# Shaping a nanobody against a STAS/SEC14 domain protein

The starting design was a 120-residue nanobody (VHH) set against a STAS/SEC14 domain-containing protein from Sporocytophaga, or possibly one domain of it.

Target: MDTRPVYDIFYNPDLNVVVMNWYGYSTSRQLKSGSEKMLATLVEHKANKVLANIKDMILISTEDQNWIEHSFIPRSSEKGFKAIAIVKPTSYFNRVAIENIATKVENRDLVQIKIFDHEEEAIAWLKEVEIEKT

Starting binder: EVQLAESGGGLVEPGGSLRLSCAASGRVFSIPLFGWGRQAPGKQRELVATITEGGIKAYVDSVKGRFTISRDNAKNTVYLQMNSLKPEDTAVYYCNAIIMITDNFQSDSWGQGTQVTVSS

Predicted starting complex, target first:
């Protein structure tokens, strides 16, 4: 029986990205809290890119998926959130949820999203992805 | 801190039914998520059904329409009704609970497991 955080979010100055680590199950309150911390950290450090490690995350509810797509992504994109690399969840439930969110967000051209099996591949992509200025 | 006790496993013929139960005991603040996992011989344990405190259910495709998860929040008990059982459902079934510790900390507990065997 192990105790662990629901999320751990910080700025990585060597990569100039915000790192999000998510574990287990998040209530809607916790998901929103972590999302807001990511955005605040991104704004504070004038970063545009996020590394999300969610391989240990179990479930994102349909209601929370809708909040991410319709509320959080548009608002955060306006504040500089432009690219996210996602290290793929091992849970069947979250793989489907993440793929659904990514498809819907890519269709709106707000944030570049790519999903990876391994962290090293995600980091490599983040170093090379170009942020479109408008 | 929290103990999970499964019951209801056994041997059943194909097409048969079993009902699993799992009671959480000990000092529990809240259990935002219950689940059932299973581990077939030679495979990793995987969650197959989950239910939130508010009653939102999720299933893997291989059990949809055959298995029903439910919970009784007053008893801190989760159930799995397994119908139309197939030999492929043979596994040790484990109860899972996510217990809220603080606003940002959780504990992930698993029971000892109960054997379900569907004869071929």
């Amino acid at each position: 029986m192990d105790t662990r955080p629901v999320y751990d979010i910080f700025y990585n100055p060597d990569l100039n990205v915000v790192v999000m680590n998510w574990y287990g199950y998040s209530t809607s309150r916790q998901l929103k809290s972590g999302s807001e911390k990511m955005l605040a950290t991104l704004v504070e450090h004038k970063a545009n890119k996020v590394l999300a490690n969610i391989k240990d995350m179990i479930l994102i509810s349909t209601e929370d998926q809708n909040w991410i797509e319709h509320s959080f992504i548009p608002r955060s994109s306006e504040k500089g959130f432009k690219a996210i690399a996602i290290v793929k969840p091992t849970s069947y439930f979250n793989r489907v949820a993440i793929e659904n969110i990514a498809t819907k967000v890519e269709n709106r051209d707000l944030v570049q999203i790519k999903i990876f099996d391994h962290e090293e591949e995600a980091i490599a992509w983040l170093k090379e992805v170009e942020i479109e200025k408008t | 801190e929290v103990q999970l006790a499964e019951s209801g496993g056994g041997l059943v013929e194909p097409g048969g039914s079993l009902r699993l139960s799992c009671a959480a005991s000990g000092r529990v603040f809240s259990i935002p998520l219950f689940g059932w996992g299973r581990q077939a011989p030679g495979k990793q344990r995987e969650l197959v059904a989950t239910i939130t405190e508010g009653g939102i259910k999720a299933y893997v495709d291989s059990v949809k329409g055959r298995f029903t998860i439910s919970r009784d929040n007053a008893k801190n008990t989760v159930y799995l009704q397994m119908n139309s059982l197939k030999p492929e459902d043979t596994a040790v079934y484990y109860c899972n609970a996510i217990i809220m510790i603080t606003d940002n900390f959780q504990s992930d507990s698993w029971g000892q497991g109960t054997q379900v065997t569907v004869s071929s």

Numbering runs sequentially along each chain, not by an antibody scheme. Every structure, and every verdict on whether binding rose, fell or held, was computed rather than measured.

The binder's CDR3 loop lay along the target's N-terminal segment, with binder N104 and Q106 pairing backbone to backbone with target V6 and R4. Binder P32, L33, T52 and I98, drawn from all three CDRs, gathered around target Y25. CDR2 and framework residues covered Y92 and F93 on a target helix. Each mutant was made from the best design so far, the incumbent, which stayed in place unless beaten.

## 1. Q106R

Besides pairing with target R4, Q106 in CDR3 touched target V6 and hydrogen-bonded to the backbone of target Y23 and Y25. The mutant was predicted to perform far worse than the incumbent. No reliable pose emerged. Arginine was probably too long for this site, and would have brought positive charge near target R4.

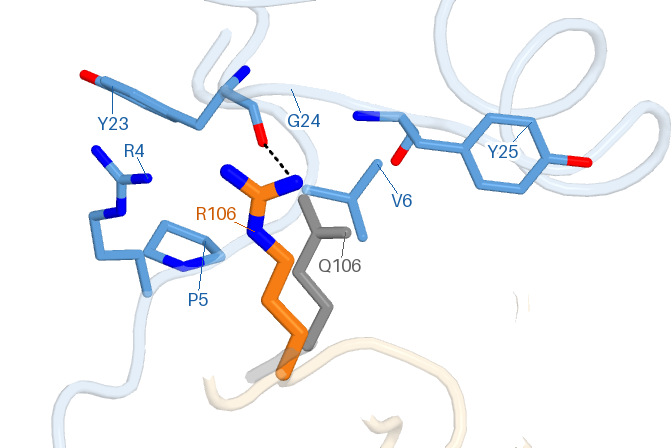
Q106R, with the old side chain in gray, the new one in orange, and target residues including R4, V6, Y23 and Y25 in blue. Dashes in these pictures mark polar contacts in a single prediction; some don't hold up in repeat predictions, and the text doesn't count them.

## 2. I101L and S109M

In CDR3, I101 only grazed target T3, and S109 target M1. When assessed, the modelled binder underperformed the incumbent by a wide margin. It could not be placed with confidence, a result that such faint contacts did not explain.

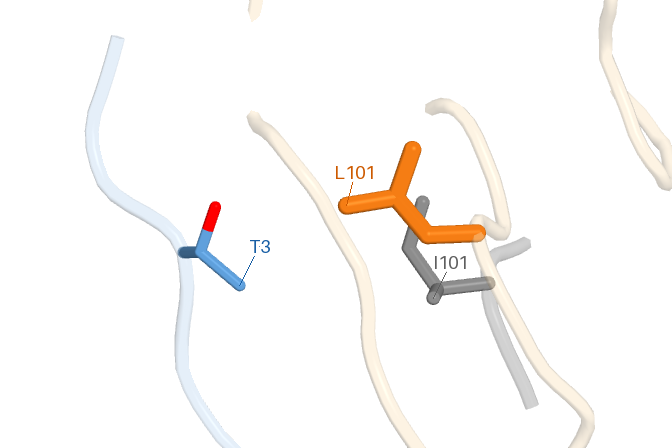
I101L beside target T3.

## 3. Q106E and S107L

Binder Q106 bridged two stretches of target backbone, while its neighbour S107 rested on target M1. The binder with these changes fell far short of the incumbent in predicted binding. Its pose was uncertain. Glutamate lacks glutamine's side-chain hydrogen-bond donor, a plausible cause, although S107L may have contributed.

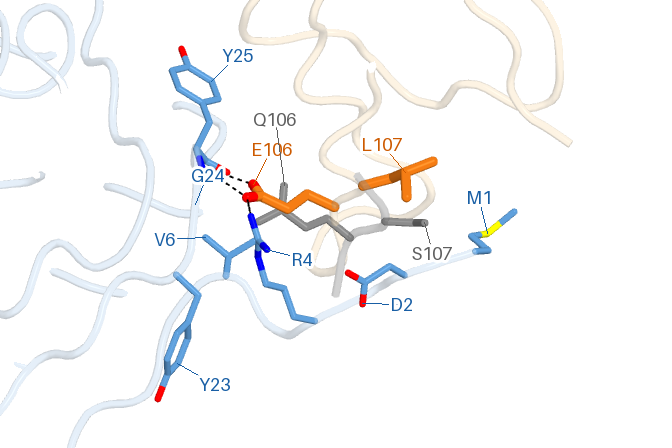
Q106E and S107L among target M1, R4, V6, Y23 and Y25.

## 4. I98K and D108S

In CDR3, I98 lay against target Y25, and D108 formed a salt bridge with target R4. Computed affinity decreased sharply relative to the incumbent. No dependable complex was found. Either placing a charge in a hydrophobic cluster or removing the salt bridge could have been responsible.

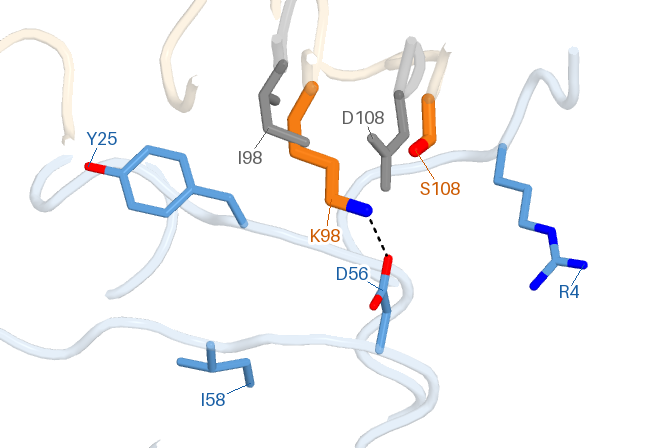
I98K and D108S near target R4, Y25, D56 and I58.

## 5. T52F, D103N, S107W and S109F

T52 in CDR2 touched target Y25. In CDR3, D103 made a backbone hydrogen bond with target Q30, while S107 met target M1 and S109 brushed it. Together, the changes greatly reduced predicted binding. The model settled on no convincing pose, perhaps because three new aromatic rings crowded sites that had held small side chains.

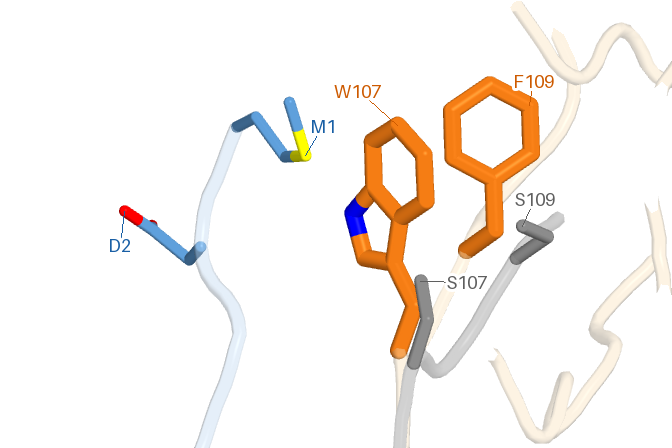
S107W and S109F beside target M1 and D2.

## 6. N104D and F105H

In CDR3, N104 paired with target V6, leaned on target Y7 and hydrogen-bonded to its backbone. Binder F105 covered target T3, R4 and P5. With these changes, the binder was expected to hold the target much less firmly. No trustworthy pose remained. Aspartate cannot donate a side-chain hydrogen bond as asparagine does, which may have mattered, but this mutant did not separate the changes.

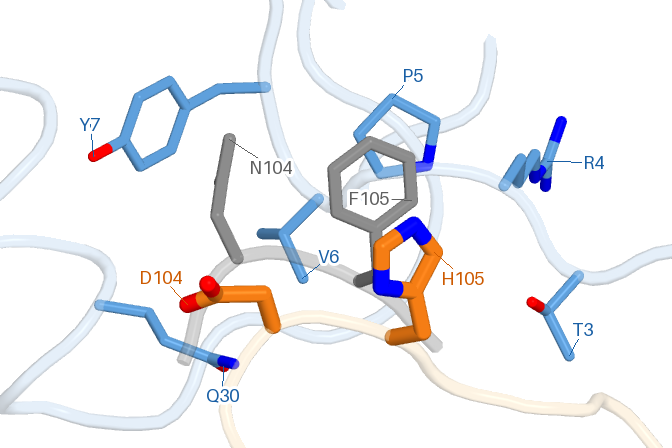
N104D and F105H with target T3 through Y7 and Q30.

## 7. L33F, K57T, D103E and F105H

L33 in CDR1 touched target Y25, while K57 in CDR2 had no lasting contact. Binder D103 bonded to target Q30, and F105 lay over target T3 to P5. In the model, this mutant performed on par with the incumbent and was not kept.

Binder F33 reached target I58 as well as Y25, E103 kept its backbone bond, and H105 retained target R4 and P5. That histidine was tolerated here made N104D the likelier culprit in mutant 6.

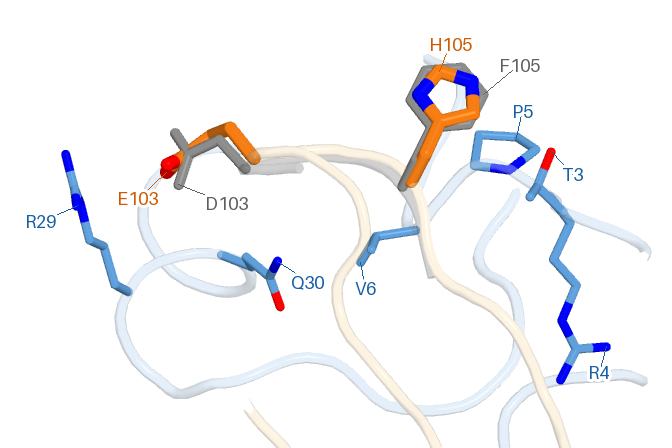
F105H and D103E near target R4, P5, R29 and Q30.

## 8. P32T and S109L

P32 in CDR1 sat against target Y25, and S109 in CDR3 scarcely reached target M1. On assessment, the mutant outperformed the incumbent in predicted binding, and both changes were carried forward.

Binder T32 touched target T27 as well as Y25, while L109 remained marginal. Binder Q106 gained a hydrogen bond to the backbone of target P5, and framework L47 shifted from target I58 to F93. The wider contact suggested a role for P32T, but neither change was tried alone.

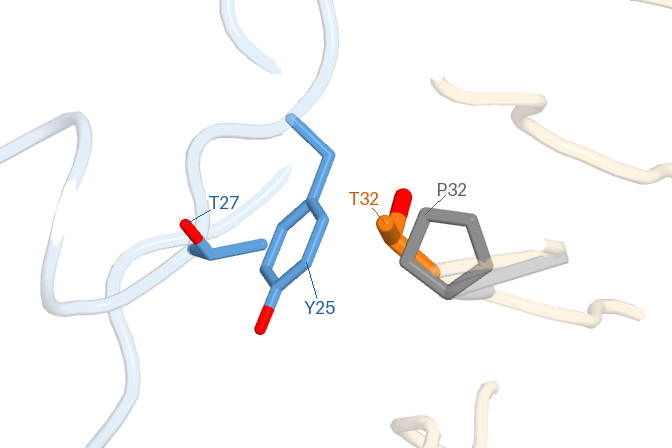
P32T beside target Y25 and T27.

## 9. L33M, A58V, Y59N and F105L

Binder L33 touched target Y25, and F105 spanned target T3 to P5. In CDR2, A58 rested on target F93, and Y59 skimmed target Y92 and F93. The binder with these changes was predicted to underperform the incumbent.

It adopted a different pose, with M33 on target I58 and the other three new residues making no steady contact. Disturbing several patches at once may have favored this rearrangement.

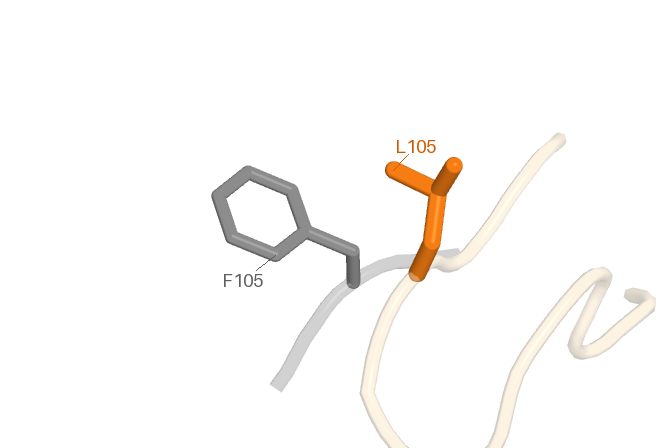
F105L, with the old binder laid onto the new pose and no target residue close enough to draw.

## 10. T32S, T50P, F105K and S107P

Binder T32 touched target Y25 and T27, T50 in CDR2 met target F93, and F105 covered target T3 to P5. Binder S107 touched target M1 and bonded to the backbone of target D2. Modelled affinity dropped steeply against the incumbent. No pose was convincing. Proline restricts the backbone and removes its hydrogen-bond donor, so the two prolines were reasonable suspects, as was lysine near target R4.

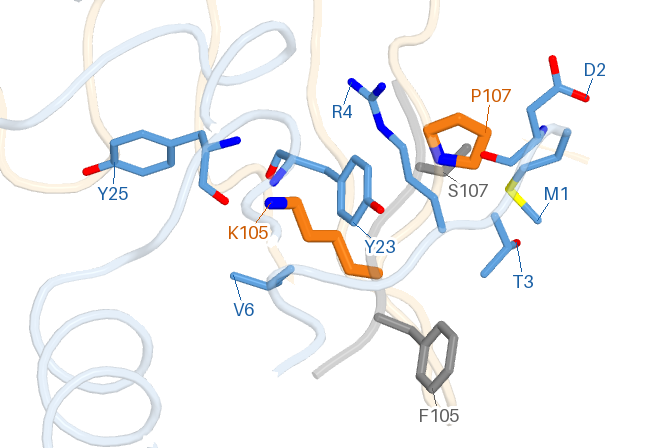
F105K and S107P laid onto the earlier design's pose, near target M1, D2, T3 and R4.

## 11. A58L and N104W

Binder A58 contacted target F93, while N104 bonded to the backbone of target V6 and Y7. In this binder, the pair severely reduced computed binding. The complex could not be modelled reliably. Both changes added bulk, and either may have overfilled its site.

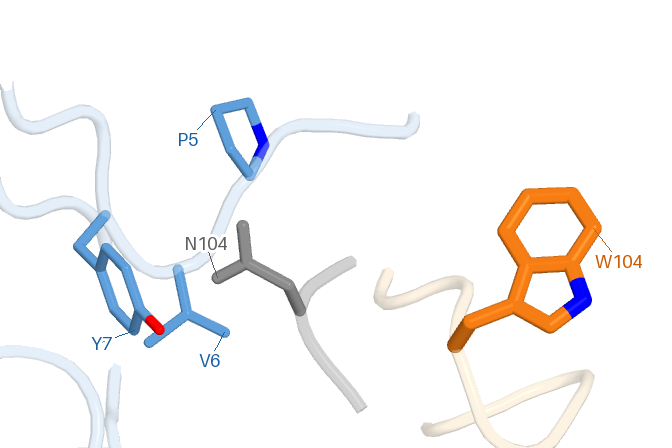
N104W laid onto the earlier design's pose, beside target P5, V6 and Y7.

## 12. L33A

Binder L33 belonged to the cluster around target Y25. With L33A, the binder was predicted to hold the target far less firmly.

Binder A33 still touched Y25, and T52 picked up target L59. However, T32 lost target T27, and Q106 lost its bond to the backbone of target Y25. This single change suggested that bulk at position 33 supported contacts beyond its own.

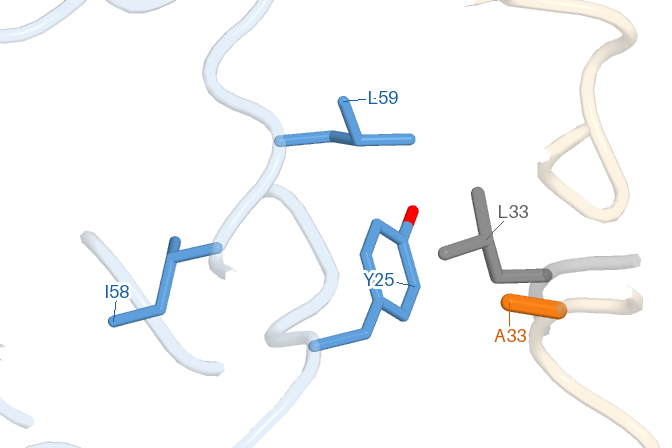
L33A near target Y25, I58 and L59.

## 13. I98V, D103K, N104F and D108W

All four positions lay in CDR3. I98 touched target Y25 and I58, N104 bonded to target V6 and Y7, and D103 and D108 formed salt bridges with target R29 and R4, respectively. The mutant performed far worse than the incumbent in the prediction.

Both salt bridges vanished, V98 hardly reached its partners, F104 lost the bond to target Y7, and binder Q106 lost its bond to target P5. Binder W108 spread over target R4, G24, D56 and I58, but this added packing apparently could not offset the losses.

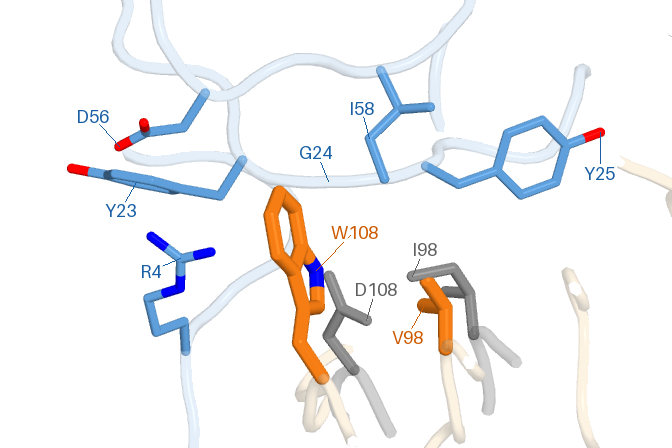
D108W and I98V among target R4, G24, Y25, D56 and I58.

## 14. T52L and Y59L

In CDR2, T52 lay against target Y25, and Y59 lightly touched target Y92 and F93. When assessed, the binder underperformed the incumbent in computed binding. Its pose shifted, with L52 still on target Y25 and binder L59 lacking a steady partner. Extra bulk at position 52 may have displaced the binder, though Y59L could not be excluded.

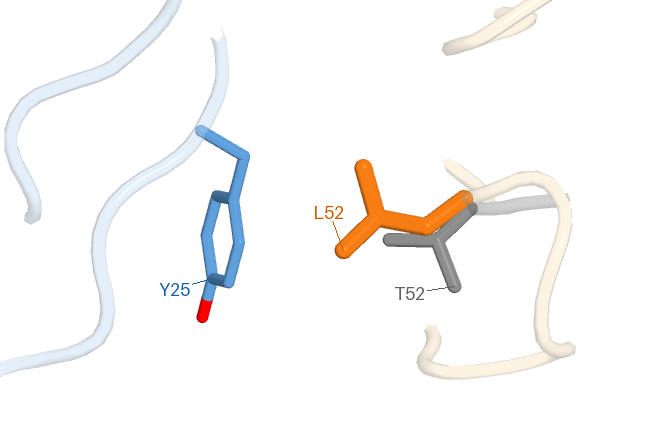
T52L beside target Y25, with the old binder laid onto the new pose.

## 15. F105E

The ring of F105 in CDR3 lay across target T3, R4 and P5. The binder with F105E was predicted to outbind the incumbent, and took its place.

Binder E105 only brushed target T3, R4 and V6, while N104 gained a hydrogen bond to the backbone of target V6. The ring was evidently dispensable. Negative charge near target R4, or better seating of the neighbouring residue, may have explained the gain.

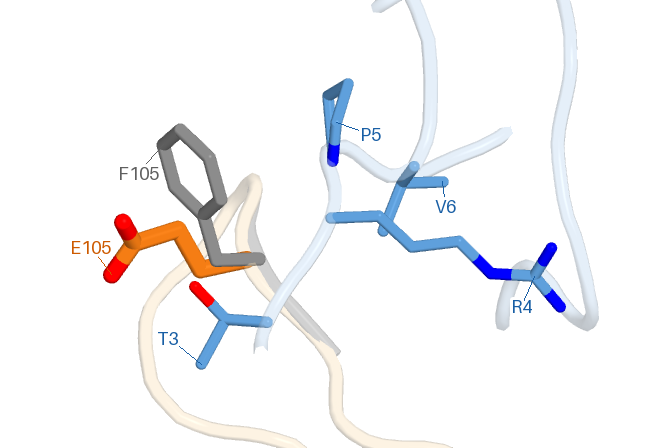
F105E beside target T3, R4, P5 and V6.

## 16. L33F and D103E

Binder L33 contacted target Y25 and I58, while D103 made a salt bridge with target R29 and a backbone bond with target Q30. Predicted affinity was maintained at about the incumbent's level, and the changes were not adopted. Both new residues kept those contacts, and binder I98 added target G24. The larger side chains seemed to do the same jobs.

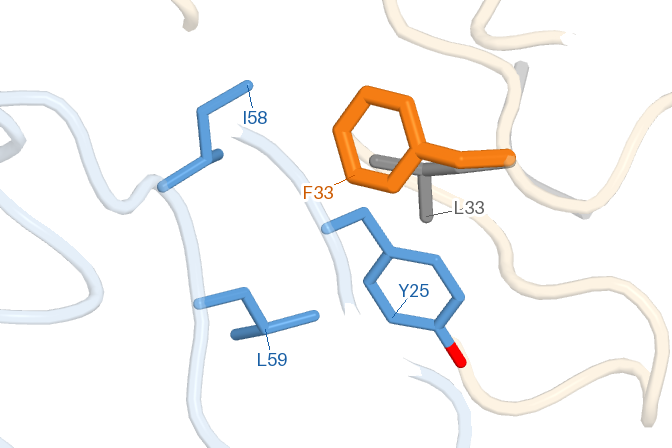
L33F near target Y25, I58 and L59.

## 17. T32V, L33F, M100S and Q106H

Binder T32 and L33 flanked target Y25, M100 in CDR3 grazed target Q30, and Q106 bonded to the target backbone at R4, P5, Y23 and Y25. These changes reduced modelled binding.

The first three positions kept their contacts. Binder H106 retained the bonds to target R4 and Y25 and gained one to Q30, but lost those to P5 and Y23. That loss was a likely cause, consistent with the earlier replacements of Q106, although not isolated here.

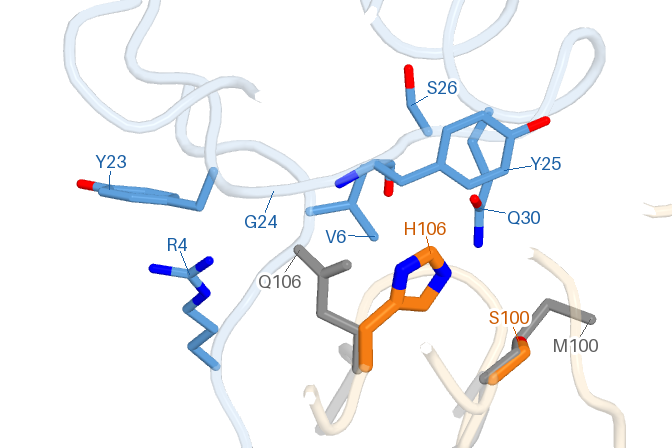
Q106H and M100S among target R4, V6, Y23, Y25 and Q30.

## 18. L33F, G54D, I56T and D103E

Binder L33 touched target Y25 and I58, and D103 engaged target R29 and Q30. G54 and I56 in CDR2 had no persistent contact. With all four changes, the binder was predicted to hold the target more firmly, and it became the incumbent.

Binder F33 and E103 preserved the old contacts, and I98 again added target G24. The binder's unchanged E53 now lay against target Y25 and hydrogen-bonded to it. Comparison with mutant 16 pointed to G54D, I56T or both, perhaps through reshaping CDR2, even though D54 sat near the like charge of target E63.

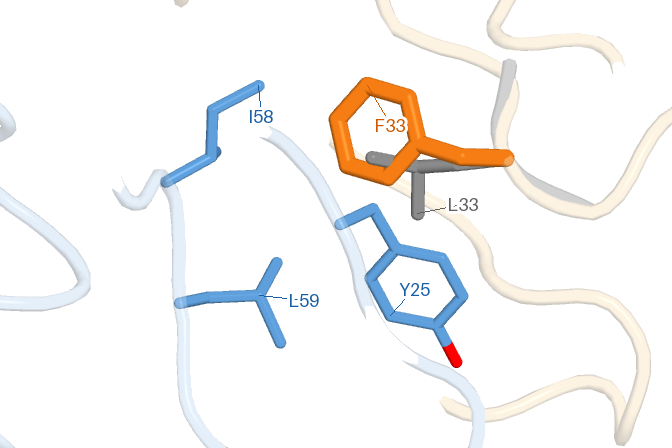
L33F with target Y25, I58 and L59.

## The resulting design

The best design overall was mutant 18: EVQLAESGGGLVEPGGSLRLSCAASGRVFSITFFGWGRQAPGKQRELVATITEDGTKAYVDSVKGRFTISRDNAKNTVYLQMNSLKPEDTAVYYCNAIIMITENEQSDLWGQGTQVTVSS

It carried P32T, L33F, G54D, I56T, D103E, F105E and S109L. Its interface was modelled with confidence, and its predicted binding was far better than that of the start.

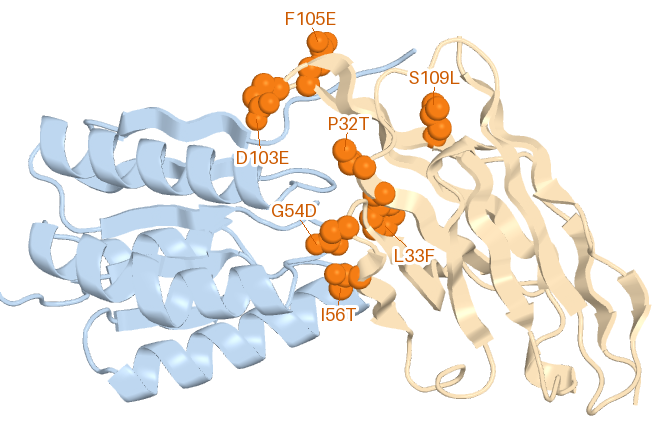
The whole final complex, with the target in pale blue, the binder in pale orange, and side chains that differ from the start as orange spheres.

## What this target wants

The predictions favored a polar CDR3 matched to the target's backbone, with asparagine at binder position 104 and glutamine at 106. Every mutant that replaced either fared worse, though only Q106 was changed alone. They also favored acidic side chains at 103 and 108, opposite target R29 and R4, and glutamate at 105, which ended up hydrogen-bonded to target T3.

Around target Y25, the favored binder offered leucine or phenylalanine at 33, isoleucine at 98, threonines at 32 and 52, and a hydrogen bond from E53. Binder L47, T50, A58 and V60 covered target F93 with small or aliphatic side chains. Positions outside direct contact also deserved attention, as 54 and 56 showed.

The clearest things to avoid were alanine at 33 and arginine at 106. With less certainty, because the changes came in groups, the predictions also disfavored lysines in CDR3, prolines at 50 and 107, and added bulk at 52, 58, 104 and 107.